The starting design was a 112-residue nanobody modelled against a DUF2147 domain-containing protein from Bacteroidota, with its CDRs and part of its framework lying across a patch of target strands and loops. Every structure and binding outcome here was computed, and none was measured in an assay.

Target: MKILINLFGIGFILLFSHFYKTESSSVEGMWLTADKLSKIQIYEENGKYHGKIAWLKQPSVNGKPVLDTKNQDESLRNKPMLGLVLLKNFIAESKNTWRNGTIYDPRSGKTYDCILTLKNSNTLDVRGYIGKPIFGKSVTFTRE

Starting nanobody: EVQLVESGGGLVQAGGSLRLSCVASGITLENDIVAWYRQPPGNERDWVATILGDKTGYADSVKGRFTVSRDNAKNTLYLQMNSLEPEDTATYYCWDMDDIIWGQGTLVTVSS

Co-folded model of the target and the binder:
């Protein structure tokens, strides 16, 4: 029983895992920010979605890496901007919507509540808001 | 220079009222998304209330007790705080989302 089920189960799981990985890239992947100055890698970890700065158009100034200097936590101000996790803790609400997450804006040091919405496979609406979504602003990321 | 300046904080007994003001200079608050936040001692800043045009929103912990408003002629944001509780003790900040600026804060202490 165990060997027979495992052989069919493993093969069937591998096929579904392969297709599922392809489809799970719906929000996952590399996204160019609206200003075209950075690329955000969105990834899944333990049922939640996050996003880190994977690329910067200008990663260094005067030979030194760009740092998170506006962070409200003084102990974090000397950390590099490259690799910074700025999208945190999103939960899939539907095929096209992720909620309950936050976006950190390193230009101001301010974190907002955030909703991610796929408008299509290559266009992501990123809405940062205060309290309720109506008190917010949206920008568009494009898939790379 | 661009500034937000909060005032009206102080010591008040539980059940009392205070009105906070946030005066803007160098920017205009009309039609901006403007908010009150508070930072309890030893804690992070928490959202309190937001105003955009004639629309307002409140954190659950302050609904029915606090009212946010704006006087466009005075370029001033207000927070009317009624039925104050010791848990409302914090430094209160105003924030303008559109111009990306914080005020310097005003301390509210609610004694039991």

Numbering runs sequentially along each chain, not by an antibody scheme. Binder A35, Y37, W47 and M97 gathered around target I130, while binder I33, T50, L52 and K55 covered target F135. Binder Y37, W95 and W102 met target K110, and binder D98 paired with target K137. Each mutant was made from the best nanobody so far, the incumbent.

## Mutant 1: A35V

A35, in CDR1, rested against target I130. Within the binder, the A35V change sharply decreased predicted affinity for the target, and it was dropped. No reliable pose emerged, perhaps because valine's two extra methyl groups had no room beside I130.

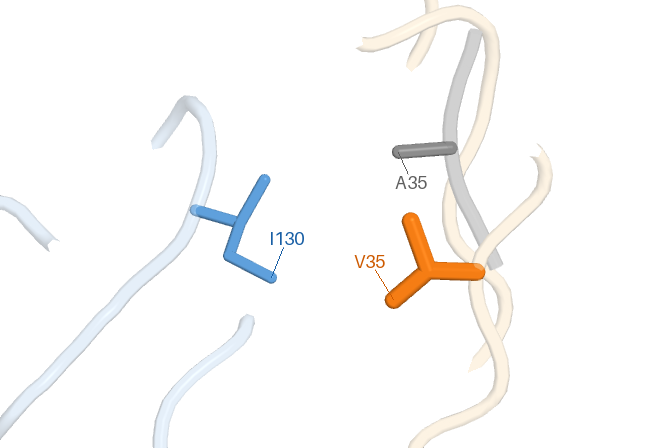
A35V beside target I130, with the old side chain gray, the new one orange and the target blue. The close-ups each come from a single predicted structure, whose polar contacts are dashed; some don't hold up in repeat predictions, and the text doesn't count them.

## Mutant 2: I33T/D98Y

I33 in CDR1 touched target F135 and G136, and D98 in CDR3 formed a salt bridge with target K137. With I33T/D98Y, predicted binding went far down, so the starting design stayed. The mutant could not be placed with confidence. Losing either hydrophobic surface or the charge pair could have been responsible.

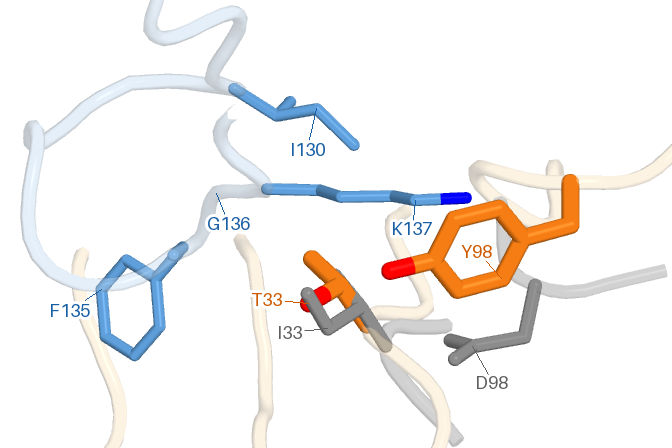
I33T/D98Y with target I130, F135, G136 and K137.

## Mutant 3: M97F

The change was M97F, at a CDR3 residue lying against target Y112, I130 and G136. The modelled hold on the target became tighter, making this the incumbent. F97 kept those neighbours, reached target G128, Y129 and K137, and made backbone hydrogen bonds to target K110 and Y112. The ring probably filled this site better than flexible methionine, outweighing contacts lost at binder A35 and Y37.

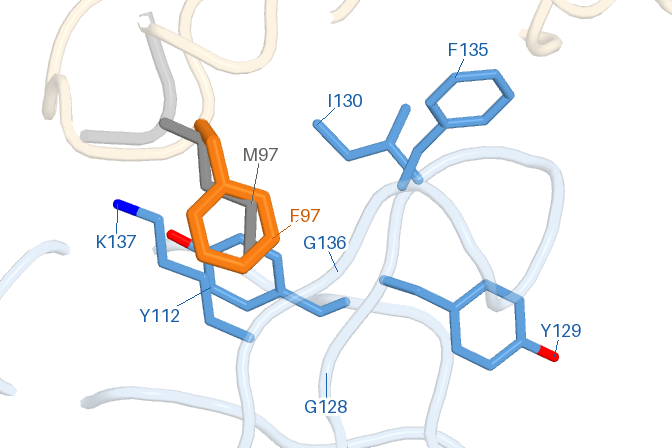
M97F among target Y112, G128, Y129, I130 and K137.

## Mutant 4: G57S/F97M

G57 in CDR2 only grazed target F135, while F97 occupied the site by target Y112. The G57S/F97M changes greatly decreased predicted affinity, and the incumbent stood. There was no dependable pose. Giving up the ring likely cost something, but this was simply the starting design plus G57S, which makes the serine suspect too.

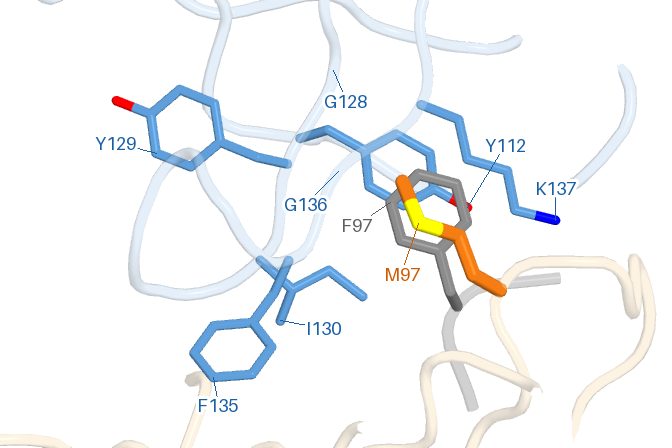
F97M among target Y112, I130, G136 and K137.

## Mutant 5: I51H

I51, in CDR2, had no consistent contact with the target. With I51H, predicted binding stayed about put, and the change was not kept. Histidine just brushed target F135, apparently too lightly to matter here.

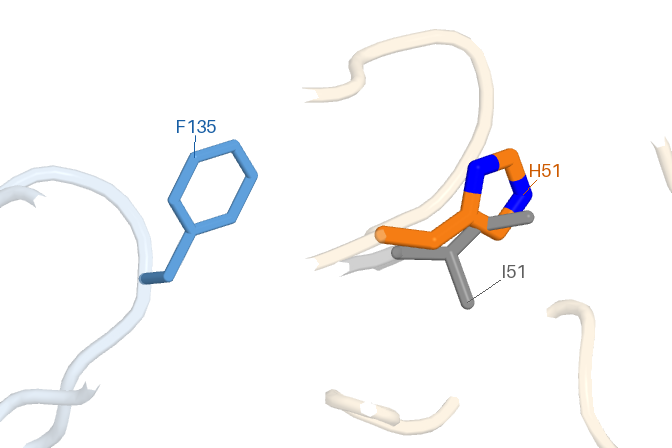
I51H with target F135.

## Mutant 6: I100Y

I100Y replaced a CDR3 residue that leaned on target S108. The computed hold was looser, so isoleucine stayed. Tyrosine still touched S108, but binder F97 lost target Y129. The bulkier side chain may have nudged CDR3 out of its best seating.

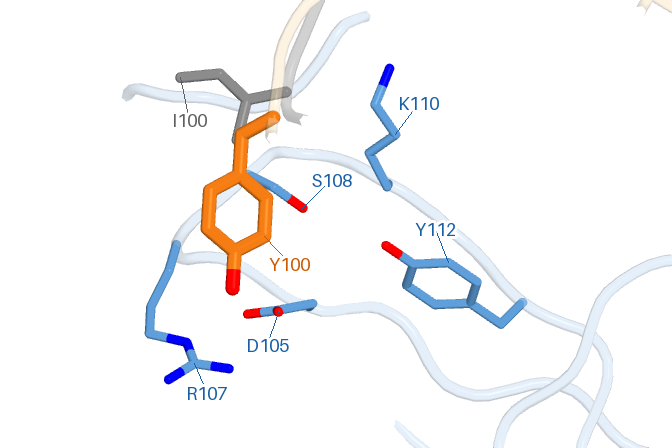
I100Y near target D105, R107, S108 and K110.

## Mutant 7: F97W/I100L

F97 spanned target Y112, G128 to I130, G136 and K137, and I100 sat on target S108. Within the binder, F97W/I100L greatly increased predicted affinity, and both changes went forward.

W97 covered the same residues and hydrogen-bonded to target Y112, while L100 stayed on S108. Binder A35 regained target I130 and binder Y37 regained its hydrogen bond to target K110, although some other contacts went, including the CDR3 backbone bonds to K110. The larger indole plausibly filled its site while letting the neighbours settle, but this mutant cannot divide the credit between the two changes.

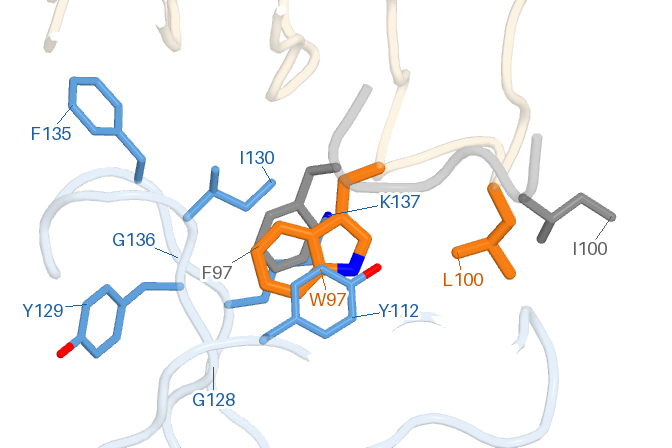
F97W/I100L with target Y112, Y129, I130 and K137.

## Mutant 8: I33K

I33 now lay against target F135, G136 and K137. With I33K, predicted binding went down steeply, and the change was discarded. No trustworthy pose was found. Lysine would bring a positive charge onto a hydrophobic contact next to target K137, a likely source of repulsion.

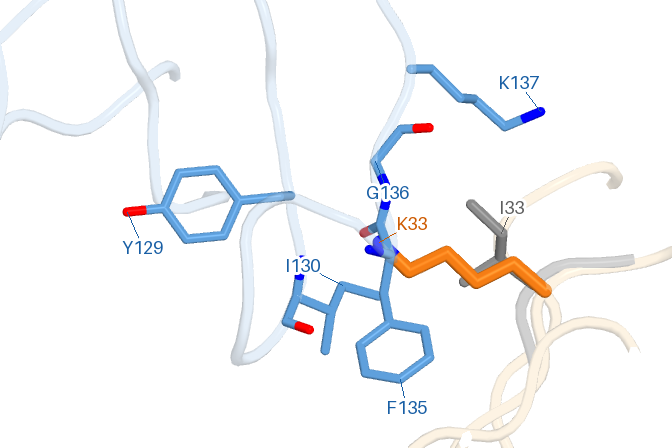
I33K laid onto the earlier design's pose, with target F135, G136 and K137.

## Mutant 9: L100P

The change was L100P, where leucine touched target S108. The modelled hold was much looser, and leucine remained. Proline still met S108, but binder A35 came off target I130 and binder Y37 off target K110, while binder W95 picked up I130. Proline's constrained backbone probably reshaped CDR3, with effects well beyond its own contact.

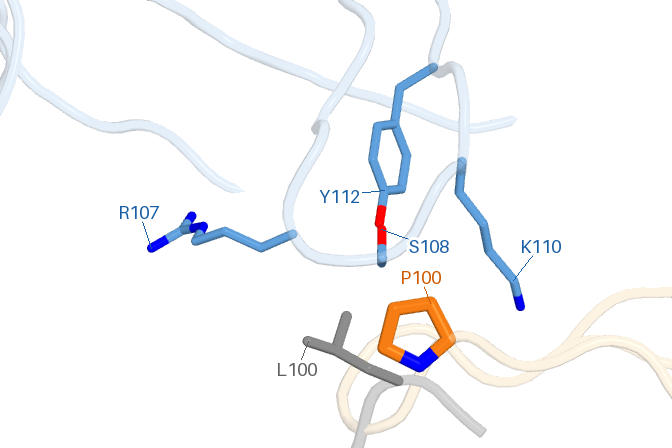
L100P near target R107, S108, K110 and Y112.

## Mutant 10: I51H

I51, still without a steady target partner, was changed again, now alongside W97 and L100. This time I51H increased predicted affinity and joined the incumbent. Histidine again only skimmed target F135, but its neighbour T50 gained contact with target I130 and a hydrogen bond to that residue's backbone. The benefit looked indirect, and dependent on the background, since the same change had been neutral with F97 and I100.

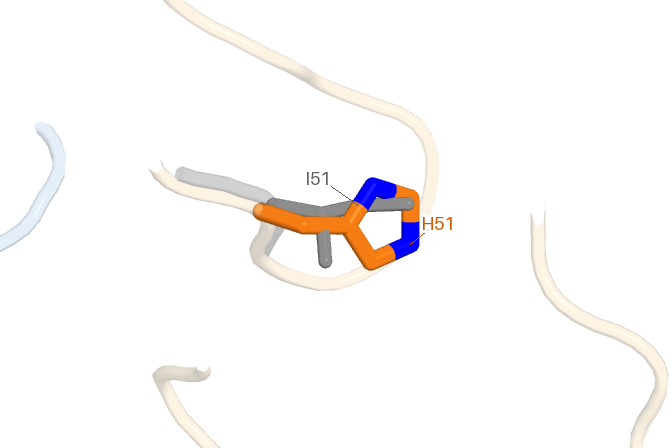
I51H, with no target residue near enough to be drawn.

## Mutant 11: T50H

T50 in CDR2 touched target I130 and F135 and hydrogen-bonded to the I130 backbone. With T50H, computed binding went far down, so threonine was retained. The pose was uncertain, but an imidazole ring may be too large for the space between those target residues.

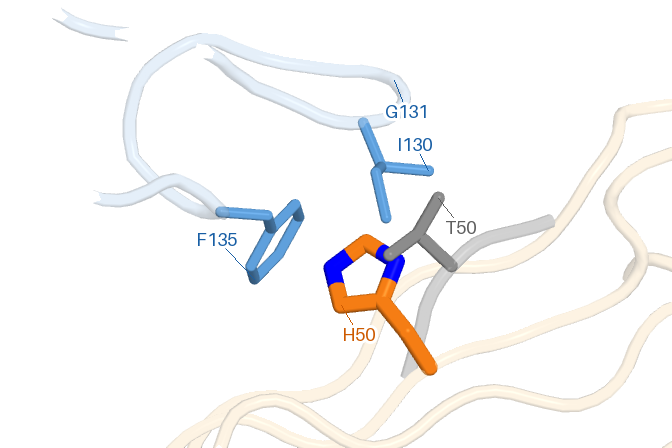
T50H with target I130, G131 and F135.

## Mutant 12: A35G

A35G removed the methyl group that met target I130. The predicted hold was far looser, and the incumbent stood. Glycine made no lasting contact, binder Y37 lost target K110, and binder T50 no longer nestled against I130. New contacts at binder W47, W95 and W97 did not compensate. Taken with the valine result, this suggested a space sized for alanine.

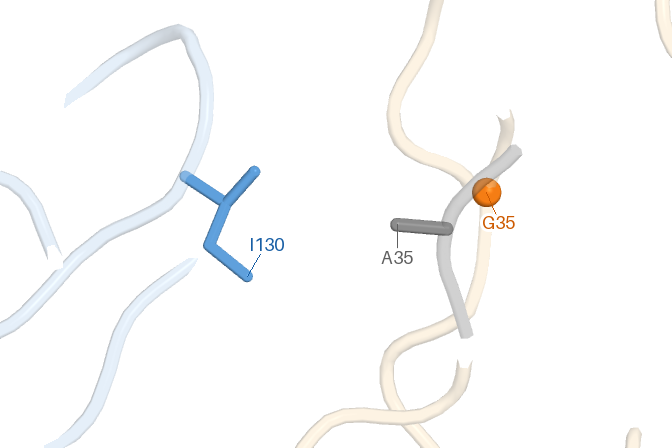
A35G beside target I130.

## Mutant 13: I33F/L52F

I33 and the CDR2 residue L52 both touched target F135, with I33 also reaching target G136 and K137. The I33F/L52F changes strongly decreased predicted affinity and were dropped. No convincing pose formed. Two added rings may have crowded F135, though either alone could have done the damage.

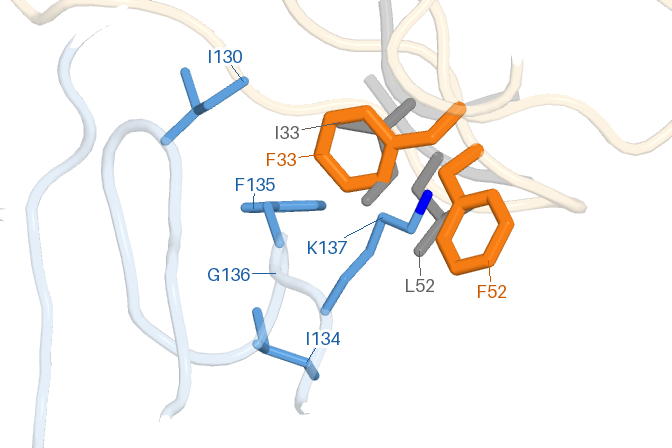
I33F/L52F with target I134, F135, G136 and K137.

## Mutant 14: A35T/G57K

A35 sat against target I130, and G57 lay at the edge of target F135. With A35T/G57K, predicted binding went down heavily, and neither change was kept. The binder had no reliable placement. Threonine branches like valine and may have met the same lack of room, but its effect cannot be separated from the lysine's.

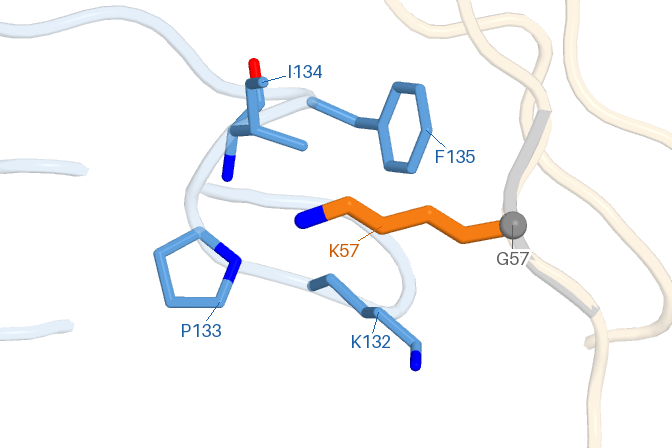
G57K laid onto the earlier design's pose, with target K132, P133, I134 and F135.

## Mutant 15: T50L/T56N

The changes were T50L/T56N, both in CDR2, where T50 engaged target I130 and F135 and T56 scarcely reached F135. The modelled hold was much looser, so both threonines stayed. The pose was unresolved. Leucine lacks a hydroxyl and might have forfeited the bond to the I130 backbone, although T56N could also have contributed.

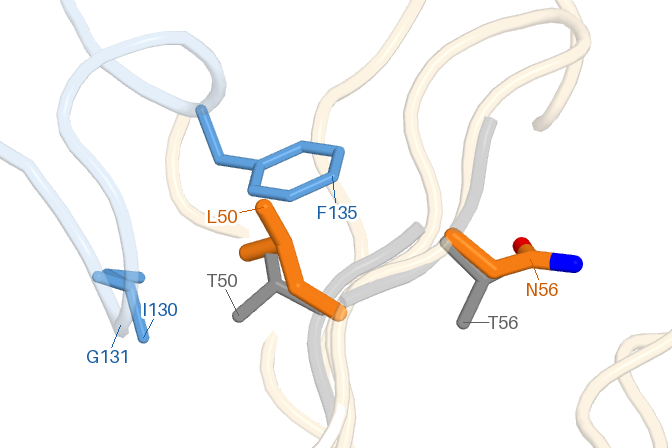
T50L/T56N laid onto the earlier design's pose, with target I130, G131 and F135.

## Mutant 16: L100T

In the incumbent, L100 touched target R107 as well as S108. The L100T change decreased predicted affinity and was not adopted. Threonine kept S108 and gained a backbone hydrogen bond to target Q72, but lost R107. Binder A35 and Y37 also let go of target I130 and K110, respectively. The new bond apparently did not repay the disturbed packing.

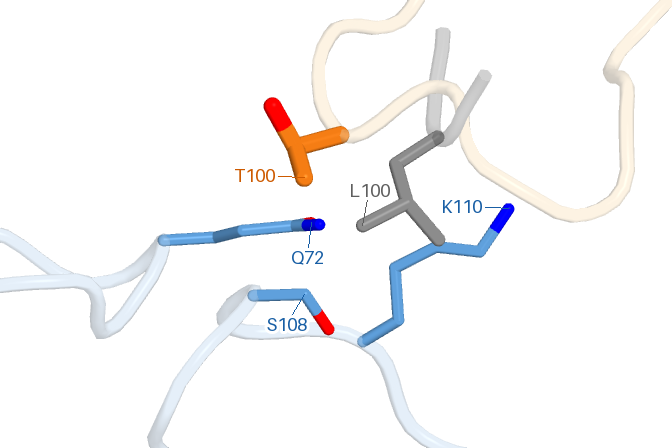
L100T with target Q72, S108 and K110, the old binder laid onto the new pose.

## Mutant 17: W97Y

W97 hydrogen-bonded to target Y112 and covered target G128 to I130, G136 and K137. With W97Y, predicted binding went down sharply, and tryptophan stayed. Tyrosine kept most neighbours and bonded to the G128 backbone, but lost Y129 and the bond to Y112, while binder I33 lost K137. A single ring seemed unable to replace the broader indole.

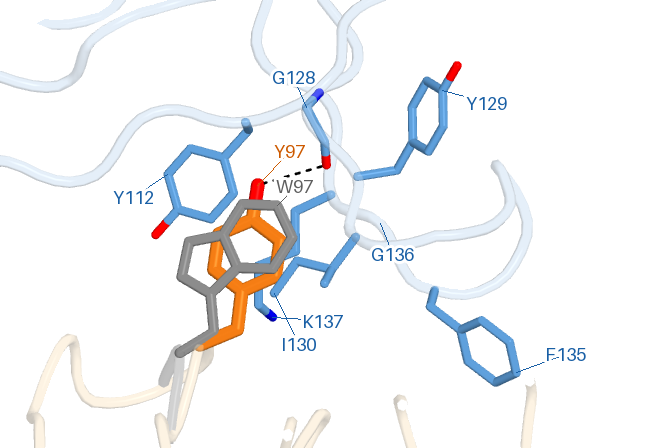
W97Y among target Y112, G128, Y129, I130 and K137.

## Mutant 18: G57L/D98V

G57L/D98V altered the glycine bordering target F135 and the aspartate paired with target K137. The computed hold was far looser, and the incumbent was unchanged. No pose could be trusted. Valine cannot form the salt bridge, and leucine may not fit where glycine did, so either could explain the result.

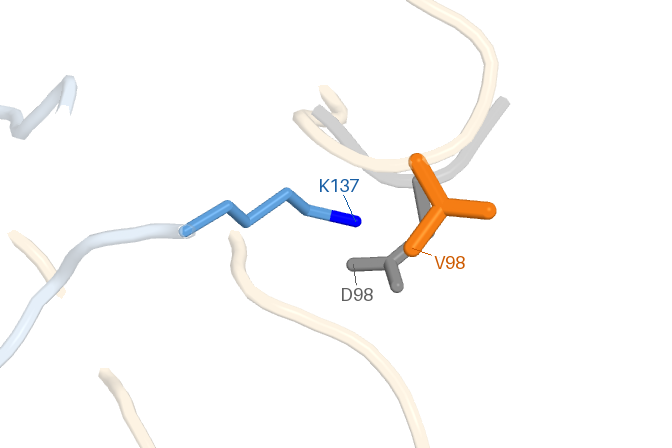
D98V laid onto the earlier design's pose, with target K137.

## The overall best

Mutant 10 finished on top, carrying I51H/M97W/I100L relative to the start. It was predicted to bind far better than the starting design, with a confidently modelled interface.

Final nanobody: EVQLVESGGGLVQAGGSLRLSCVASGITLENDIVAWYRQPPGNERDWVATHLGDKTGYADSVKGRFTVSRDNAKNTLYLQMNSLEPEDTATYYCWDWDDLIWGQGTLVTVSS

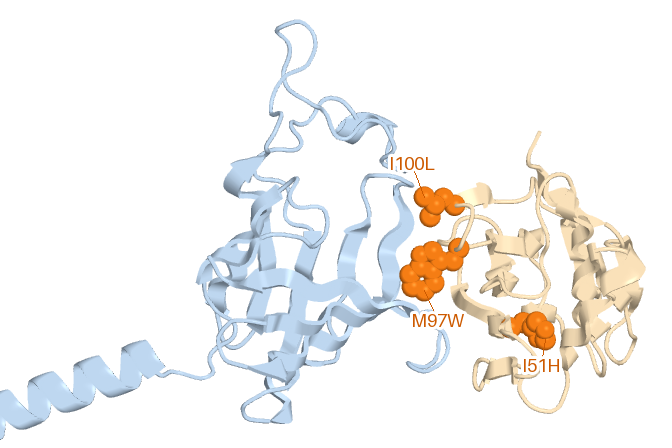
The whole final complex, with the target pale blue, the binder pale orange and side chains that differ from the start as orange spheres.

## What this target wants

The predictions favor a large aromatic at binder position 97, against target Y112, G128 to I130, G136 and K137. Phenylalanine beat methionine, and tryptophan far outdid tyrosine. Position 100 suited a medium aliphatic side chain such as leucine, by target R107 and S108, with tyrosine, threonine and especially proline to be avoided.

Around target I130, the predictions favor small, closely fitting binder residues: alanine at 35, where both valine and glycine fared badly, and threonine at 50 for its bond to the target backbone. Histidine at 51 helped once W97 and L100 were present, probably indirectly. Binder Y37 was never changed, but its hydrogen bond to target K110 looks worth preserving, as several poorer mutants lost it, though M97F improved without it.

Near target F135 and K137, the predictions favor keeping binder I33 aliphatic and avoiding lysine there. Binder L52, G57 and the acidic D98 also seem best left alone, with less certainty, because each was only changed alongside another residue.